User: What surface does this minibinder cover on the bacterial UPF0235 protein EPN42_14105?
Target: MCTSACSRTPPSAPESRSERLLRVHVRPGARAECVSVTDDGGLLVATRARAVDGRANEAVRRLVAQAAGVPLREVLLVHGERSRTKLLQIANLTPQEALANVERNSR
Starting binder: PYYYYEEYFNRLFRYEYREMKKNLERNGIEMTEEEIYRLVREYVYWAFLEELEELEEEEEEEQ

The predicted pose of the binder on its target:
Amino acid sequence: MCTSACSRTPPSAPESRSERLLRVHVRPGARAECVSVTDDGGLLVATRARAVDGRANEAVRRLVAQAAGVPLREVLLVHGERSRTKLLQIANLTPQEALANVERNSR
Amino acid sequence: PYYYYEEYFNRLFRYEYREMKKNLERNGIEMTEEEIYRLVREYVYWAFLEELEELEEEEEEEQ
């Protein structure tokens, strides 16, 4: 059982989503920019920016702000500045409210 | 090969836990240690999967 396990990840899938911070999955270098809600309770953000550093971080904040219908200044990058997986805080919205706004605005 | 992934995950978890506490403090976000542990577990799980996807994409491009 253990010896076939490279495809079995040591961590199980998380038991619950964070109620405090919004998880964002970034796809850099995309031809078109978009934001969508994932089945696992996060956002997928496709951006034309190639790097997952400061330049891409600004694009992510802008896209999330636009998708959730909030001012850019309310979207803070809390963790993951150099990672495709990022955690954001949106002032005055819970992650669940932000996800609902994105789904509502995705028309 | 198996112990490399477990060791890598553990090192990543410890690093991200420390960084998460710093970042939460910097942003004035209060969480219990239990909440931070769960947050970091979730974060590292997805970050690790993203790393694997990046490696697979590189192999496909080379072929």

Expert: Its two helices and their connecting loop cover target strands bearing His25, Val78, His79 and Leu87, flanked by loops carrying Arg20 and Arg84. All structures and binding effects here are computed predictions, not measurements.

User: Binder Asn23 hydrogen-bonds to target Val78 and His79, Trp46 and Glu50 meet target His25, and Val44 has no steady partner. Is the Asn23→Ser/Val44→Ala/Trp46→Gly/Glu50→Asp mutant worse at binding than the start?

Expert: Yes, it is predicted to be worse. Ser23 and Asp50 still form hydrogen bonds, but Gly46 only grazes target Thr85, so losing the ring may be the cost.

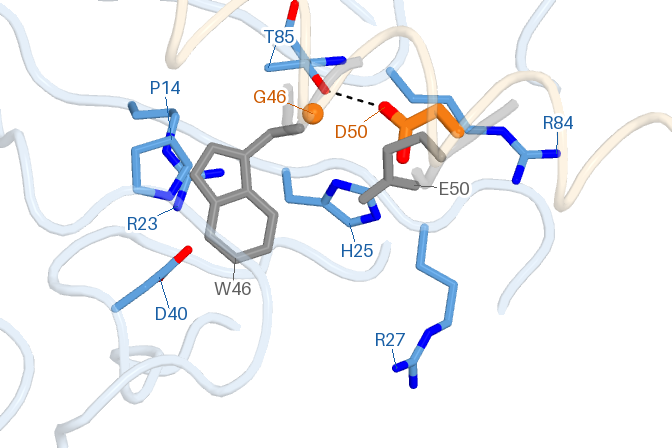
Glu50→Asp/Trp46→Gly near target Arg23, His25 and Arg27, with old side chains gray, new ones orange and target residues blue. Here and below, any dashes link polar atoms that lie close in one sampled model; a bond that most other predictions lack is treated as absent in the text.

User: Would you expect Glu30→Arg/Leu39→Arg/Glu42→Phe/Glu50→Asp to loosen the hold? The old residues contact target Arg20, Leu87, Arg23 and Arg27, respectively.

Expert: Yes, the predicted hold loosens greatly, with no reliable placement. Adding positive charge against an arginine-rich surface may be responsible.

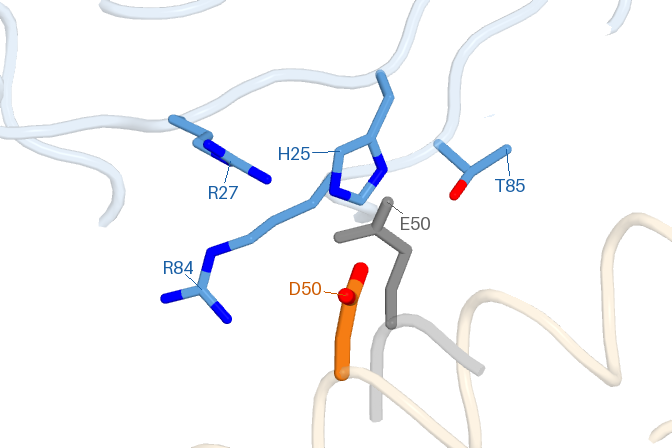
Glu50→Asp near target His25, Arg27 and Arg84.

User: Would Glu35→Asp/Glu42→Ile/Leu49→Val/Glu53→Pro hurt how the binder sticks? Glu35 and Glu42 form salt bridges with target Arg20 and Arg23; the others lack steady contacts.

Expert: Yes, it's predicted to hurt. Both bridges disappear and the binder shifts. Proline may also disturb the second helix.

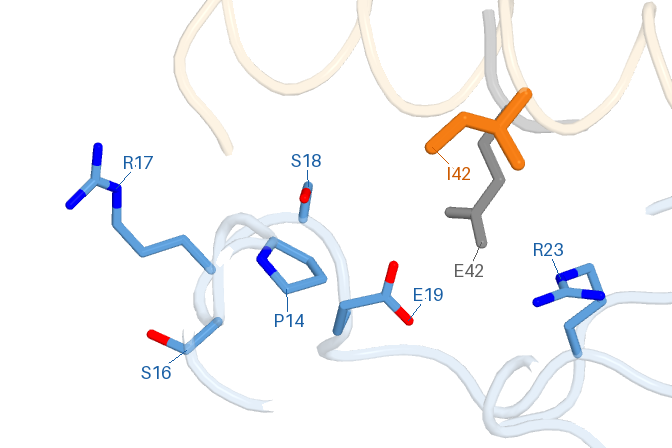
Glu42→Ile near target Ser18, Glu19 and Arg23.

User: Binder Phe9 touches target Pro11, Ile29 target Val78, Trp46 target His25, and Tyr5 nothing consistently. Is Tyr5→Leu/Phe9→Tyr/Ile29→Leu/Trp46→Phe worse than the running best?

Expert: No, predicted binding is about equivalent, so the start stays. Tyr9 loses its contact, but Leu29 and Phe46 keep their predecessors' partners, suggesting that similar side chains can substitute there.

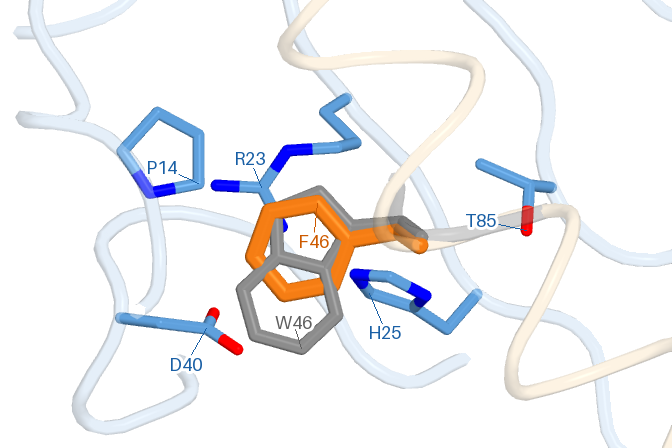
Trp46→Phe near target Arg23, His25 and Asp40.

User: Would Met20→His/Glu53→Trp loosen the hold? Met20 rests against target His79 and Leu87, while Glu53 has no steady partner.

Expert: Yes, it is expected to loosen sharply. His20 keeps only target His79, and Trp53 finds no partner. Flexible, nonpolar methionine probably suits target Leu87 better.

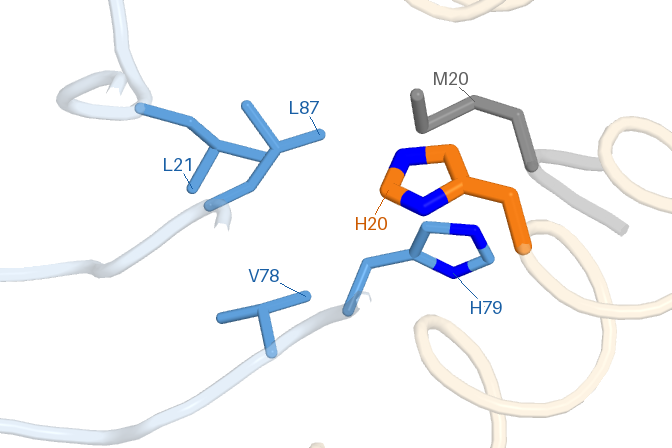
Met20→His near target His79 and Leu87.

User: Would Glu16→Tyr/Glu53→Gly hurt binding? Of the two, only Glu16 has a steady contact, a hydrogen bond to target His79.

Expert: Yes, it should hurt. Tyr16 lies against that histidine without the bond, and binder Glu50 loses its bond to target His25. Glycine may also weaken the helix.

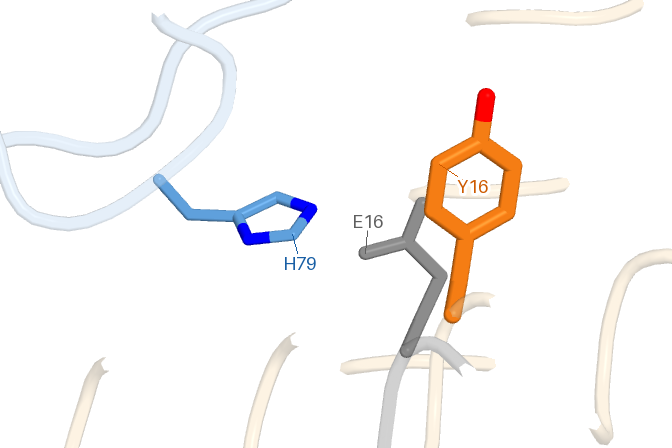
Glu16→Tyr beside target His79.

User: Is Glu16→Asp/Glu30→Pro/Glu42→Asn/Phe48→Leu worse at binding? The glutamates bond to target His79, Arg20 and Arg23, respectively; Phe48 has no regular contact.

Expert: No, it is predicted to be better and becomes the running best. Asp16 both bonds to and presses against target His79, Pro30 keeps the backbone bond to target Arg20, and Asn42 retains only target Pro14. Binder Leu39 gains target Leu21. Proline may steady the loop, but no single edit can be credited.

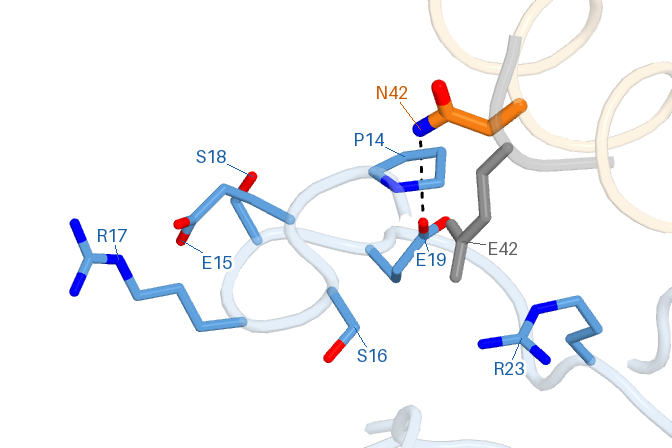
Glu42→Asn near target Pro14, Ser18 and Arg23.

User: Would you expect Glu35→Asp/Asn42→Leu/Tyr43→Arg/Ala47→Arg to loosen the hold? Glu35 pairs with target Arg20, Asn42 touches target Pro14, and Tyr43 bonds to target Ser83 and Thr85, which Ala47 brushes.

Expert: Yes, drastically in the prediction, which finds no convincing arrangement. Two new arginines may crowd the area the tyrosine fills.

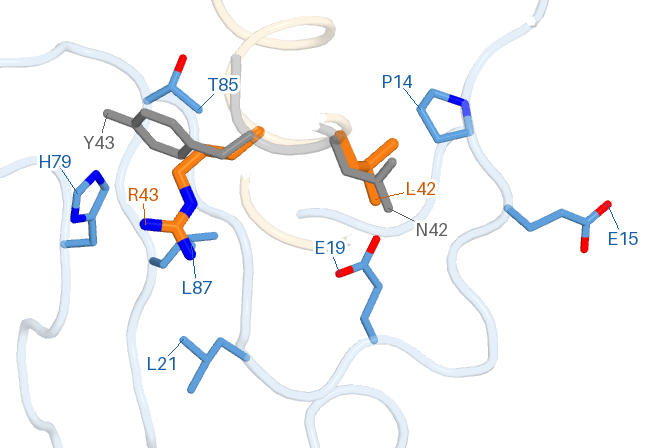
Tyr43→Arg/Asn42→Leu overlaid on the earlier pose, near target Pro14, His79 and Thr85.

User: Would Glu19→Met/Ile29→Asn/Leu39→Phe/Ala47→His hurt? Ile29 contacts target Val78, and Leu39 target Leu21 and Leu87; Glu19 and Ala47 skim target His79 and Thr85.

Expert: Yes, it's predicted to hurt badly, leaving the placement uncertain. Polar Asn29 and bulkier Phe39 could spoil the nonpolar fit.

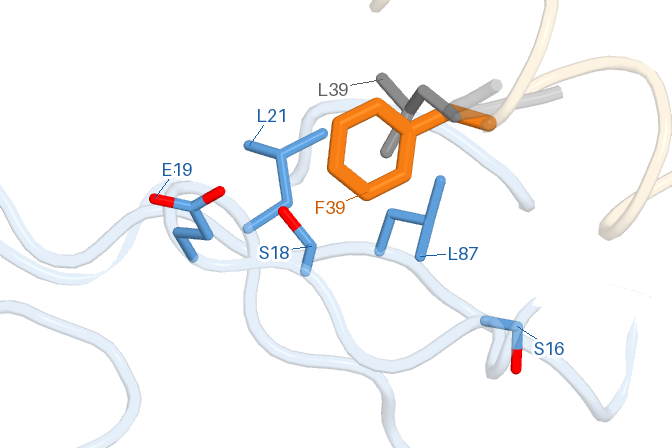
Leu39→Phe near target Leu21 and Leu87.

User: Is the Ile29→Met/Tyr43→Met mutant worse? Ile29 sits against target Val78 and Gln89, and Tyr43 bonds to target Ser83 and Thr85.

Expert: Yes, predicted binding is far worse. Met43 keeps some packing but neither hydrogen bond, Met29 leaves target Val78, and the binder shifts. The tyrosine's bonds may help align it.

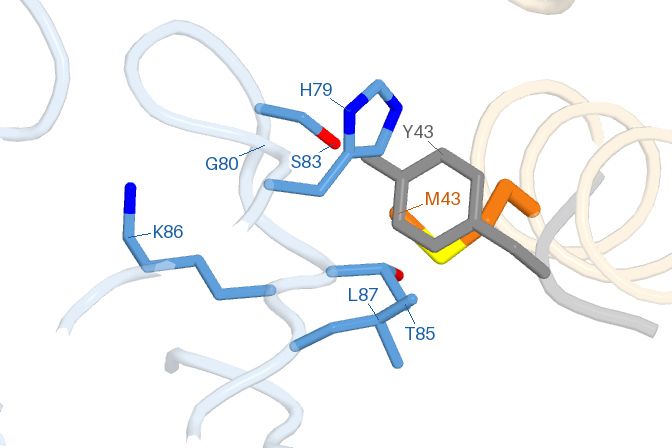
Tyr43→Met near target His79, Ser83 and Thr85.

User: Would Asn42→Tyr/Leu49→Phe/Glu53→Asp/Glu54→Ser loosen the hold? In the running best, these positions meet target Pro14, Pro10, Arg27 and Arg84, respectively.

Expert: Yes, the modelled hold is much looser. Tyr42 bonds to target Arg23 and Phe49 keeps its partner, but Asp53 switches to target Arg8 and Ser54 scarcely reaches target Arg84. Losing the two original salt bridges may outweigh the gains.

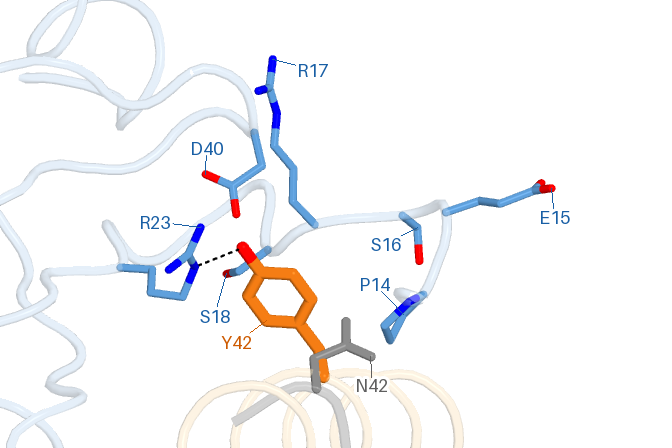
Asn42→Tyr near target Ser16, Arg17 and Arg23.

User: Would Glu50→Asp/Glu54→Lys hurt binding? Glu50 bonds to target His25 and Arg27, and Glu54 pairs with target Arg84.

Expert: No, it should actually help, and both edits carry forward. Asp50 keeps both bonds and adds one to target Thr85. Lys54 still touches target Arg84, whose salt bridge passes to binder Glu57. The shorter acid may fit more snugly, though it also appears in poorer mutants and is never tried alone.

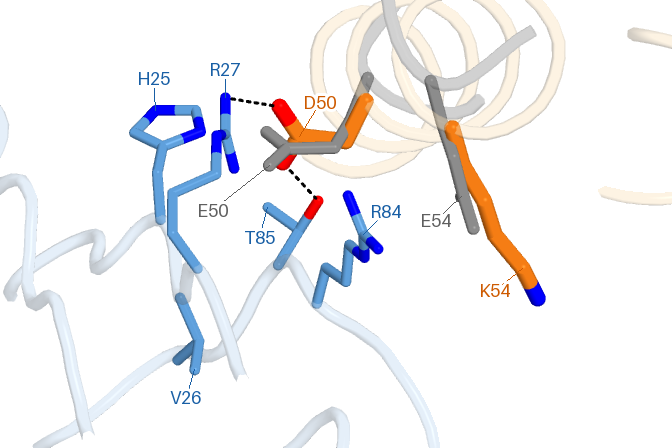
Glu50→Asp/Glu54→Lys near target His25, Arg27, Arg84 and Thr85.

User: Is Asn23→Leu/Ile29→Met/Asp50→Tyr/Glu53→Gln worse than this running best? The first two positions contact target Val78; the acids pair with target Arg27.

Expert: Yes, it is predicted to be far worse, with no dependable pose. Removing both acids and the asparagine's hydrogen-bonding group is a plausible cause.

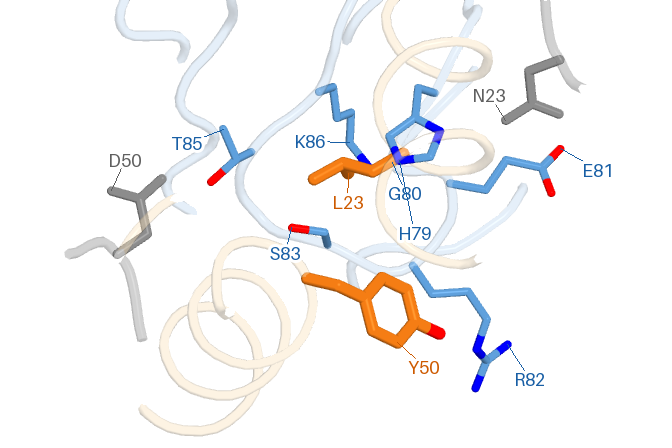
Asp50→Tyr/Asn23→Leu overlaid on the earlier pose, near target His79, Ser83 and Thr85.

User: Would you expect Ile29→Pro/Leu39→Lys to loosen the hold? Ile29 covers target Val78, and Leu39 target Leu21 and Leu87.

Expert: Yes, a large loss is predicted, and no clear binding mode emerges. Lysine would bring charge between two leucines, and proline may reshape the loop.

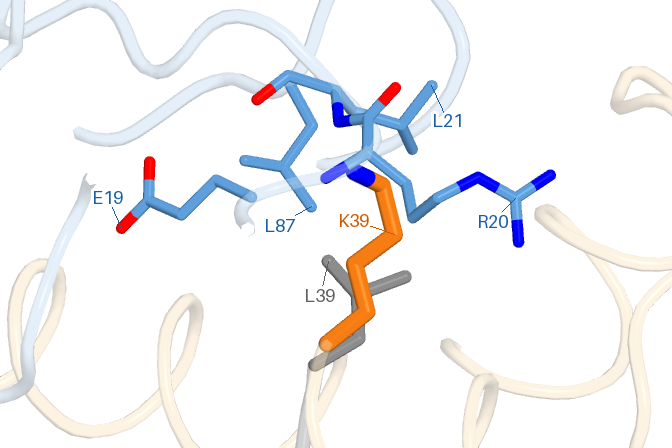
Leu39→Lys overlaid on the earlier pose, near target Leu21 and Leu87.

User: Would Leu24→Phe/Asp50→Phe hurt? Leu24 grazes target Leu21 and Val78; Asp50 bonds to target His25, Arg27 and Thr85.

Expert: Yes, it's predicted to hurt greatly. Both rings settle against the target, but the aspartate's bonds vanish and binder Leu39 loses its contacts. The added packing apparently cannot compensate.

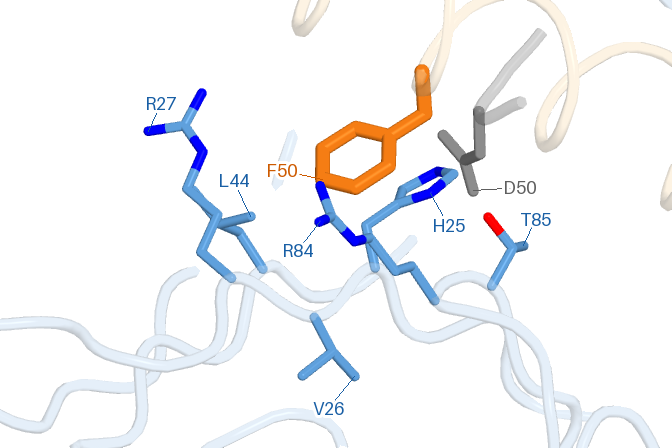
Asp50→Phe near target His25, Val26, Arg27 and Leu44.

User: Is Glu35→Ala/Asn42→Val worse at binding? Glu35 pairs with target Arg20, and Asn42 touches target Pro14.

Expert: Yes, far worse by prediction. Ala35 loses the salt bridge and Val42 moves to target Ser16. The missing charge pair may matter, as may valine's poor fit to helices.

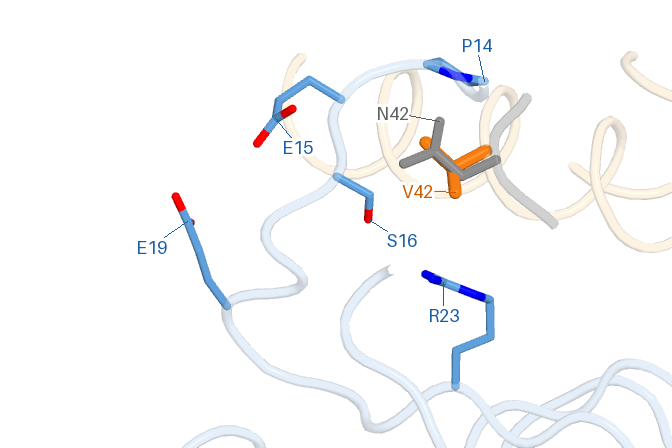
Asn42→Val near target Pro14 and Ser16.

User: Would Glu19→Gln/Met20→Leu/Asn23→Met/Trp46→Leu loosen the hold? The first three lie around target His79, while Trp46 spans target Pro14, Arg23 and His25.

Expert: Yes, it is expected to loosen severely, with no trustworthy placement. Losing the broad ring and the asparagine's bonds could both contribute.

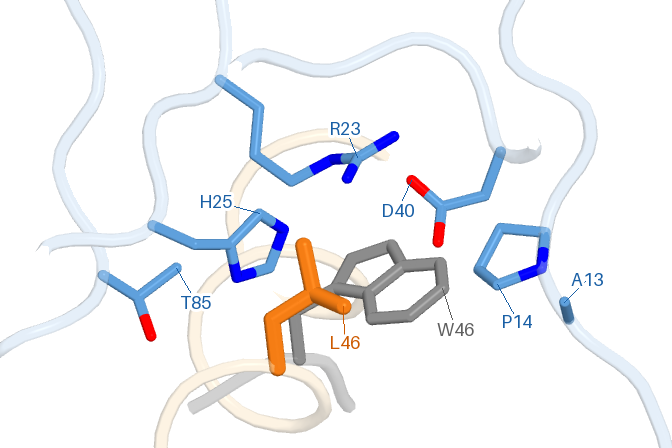
Trp46→Leu overlaid on the earlier pose, near target Pro14, Arg23 and His25.

User: Would Glu19→Ser/Asn23→Gln/Trp46→Leu/Glu56→Trp hurt? Glu19 brushes target His79, Asn23 bonds to it, Trp46 covers target Arg23 and His25, and Glu56 lacks a steady partner.

Expert: Yes, it should hurt badly. The pose is too uncertain for contacts to explain why, though position 46 again lacks a ring.

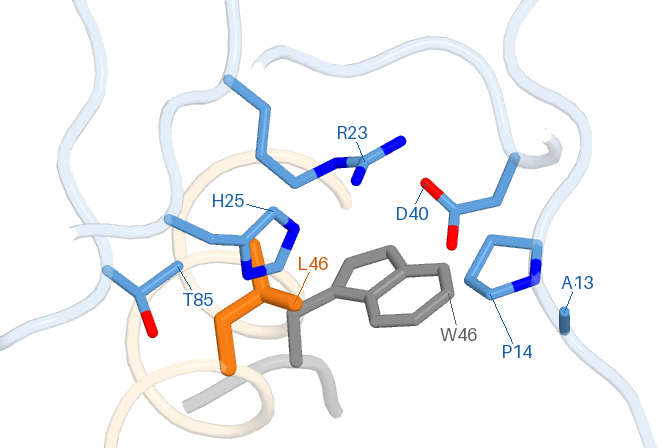
Trp46→Leu placed on the earlier pose, near target Ala13, His25 and Asp40.

User: Is Glu19→Tyr/Leu39→Ala/Leu49→Met/Glu57→Asp worse? Glu19 skims target His79, and the others meet target Leu87, Pro10 and Arg84, respectively.

Expert: Yes, it is predicted to be worse. Tyr19 leans on target His79, but the other three lose their contacts. Ala39 and Asp57 are probably too short.

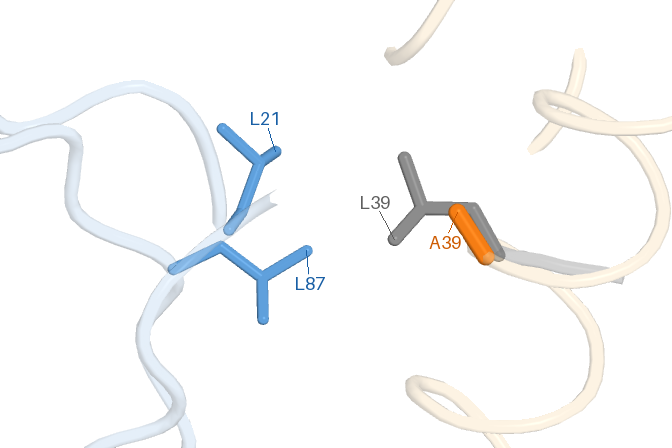
Leu39→Ala near target Leu21 and Leu87.

User: Which design is best overall, and what does this target want?

Expert: The best combines Glu16→Asp/Glu30→Pro/Glu42→Asn/Phe48→Leu with Glu50→Asp/Glu54→Lys. It is predicted to bind far better than the start, with a confidently modelled interface.
Its sequence: PYYYYEEYFNRLFRYDYREMKKNLERNGIPMTEEEIYRLVRNYVYWALLDELEKLEEEEEEEQ

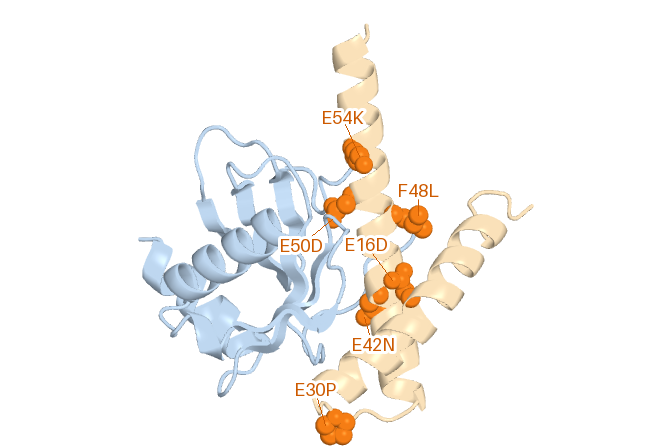
The final complex, with the target pale blue, the binder pale orange and side chains that differ from the start as orange spheres.

The predictions favor nonpolar binder residues against target Leu21, Val78 and Leu87: methionine at 20, isoleucine or leucine at 29, and leucine at 39. They also favor binder Tyr43, which both packs and hydrogen-bonds, and an aromatic ring at 46.

Around that core, they favor binder Asp16 and Asn23 bonding to target His79, and asparagine at 42. Acids are preferred opposite the target's arginines: binder Glu35 for Arg20, Asp50 and Glu53 for Arg27, and Glu57 for Arg84.

They disfavor positive charge at binder positions 39 and 43, hydrophobic or aromatic residues at 42 and 50, and losing the ring at 46. Because every mutant combines edits, each single-position preference remains an inference.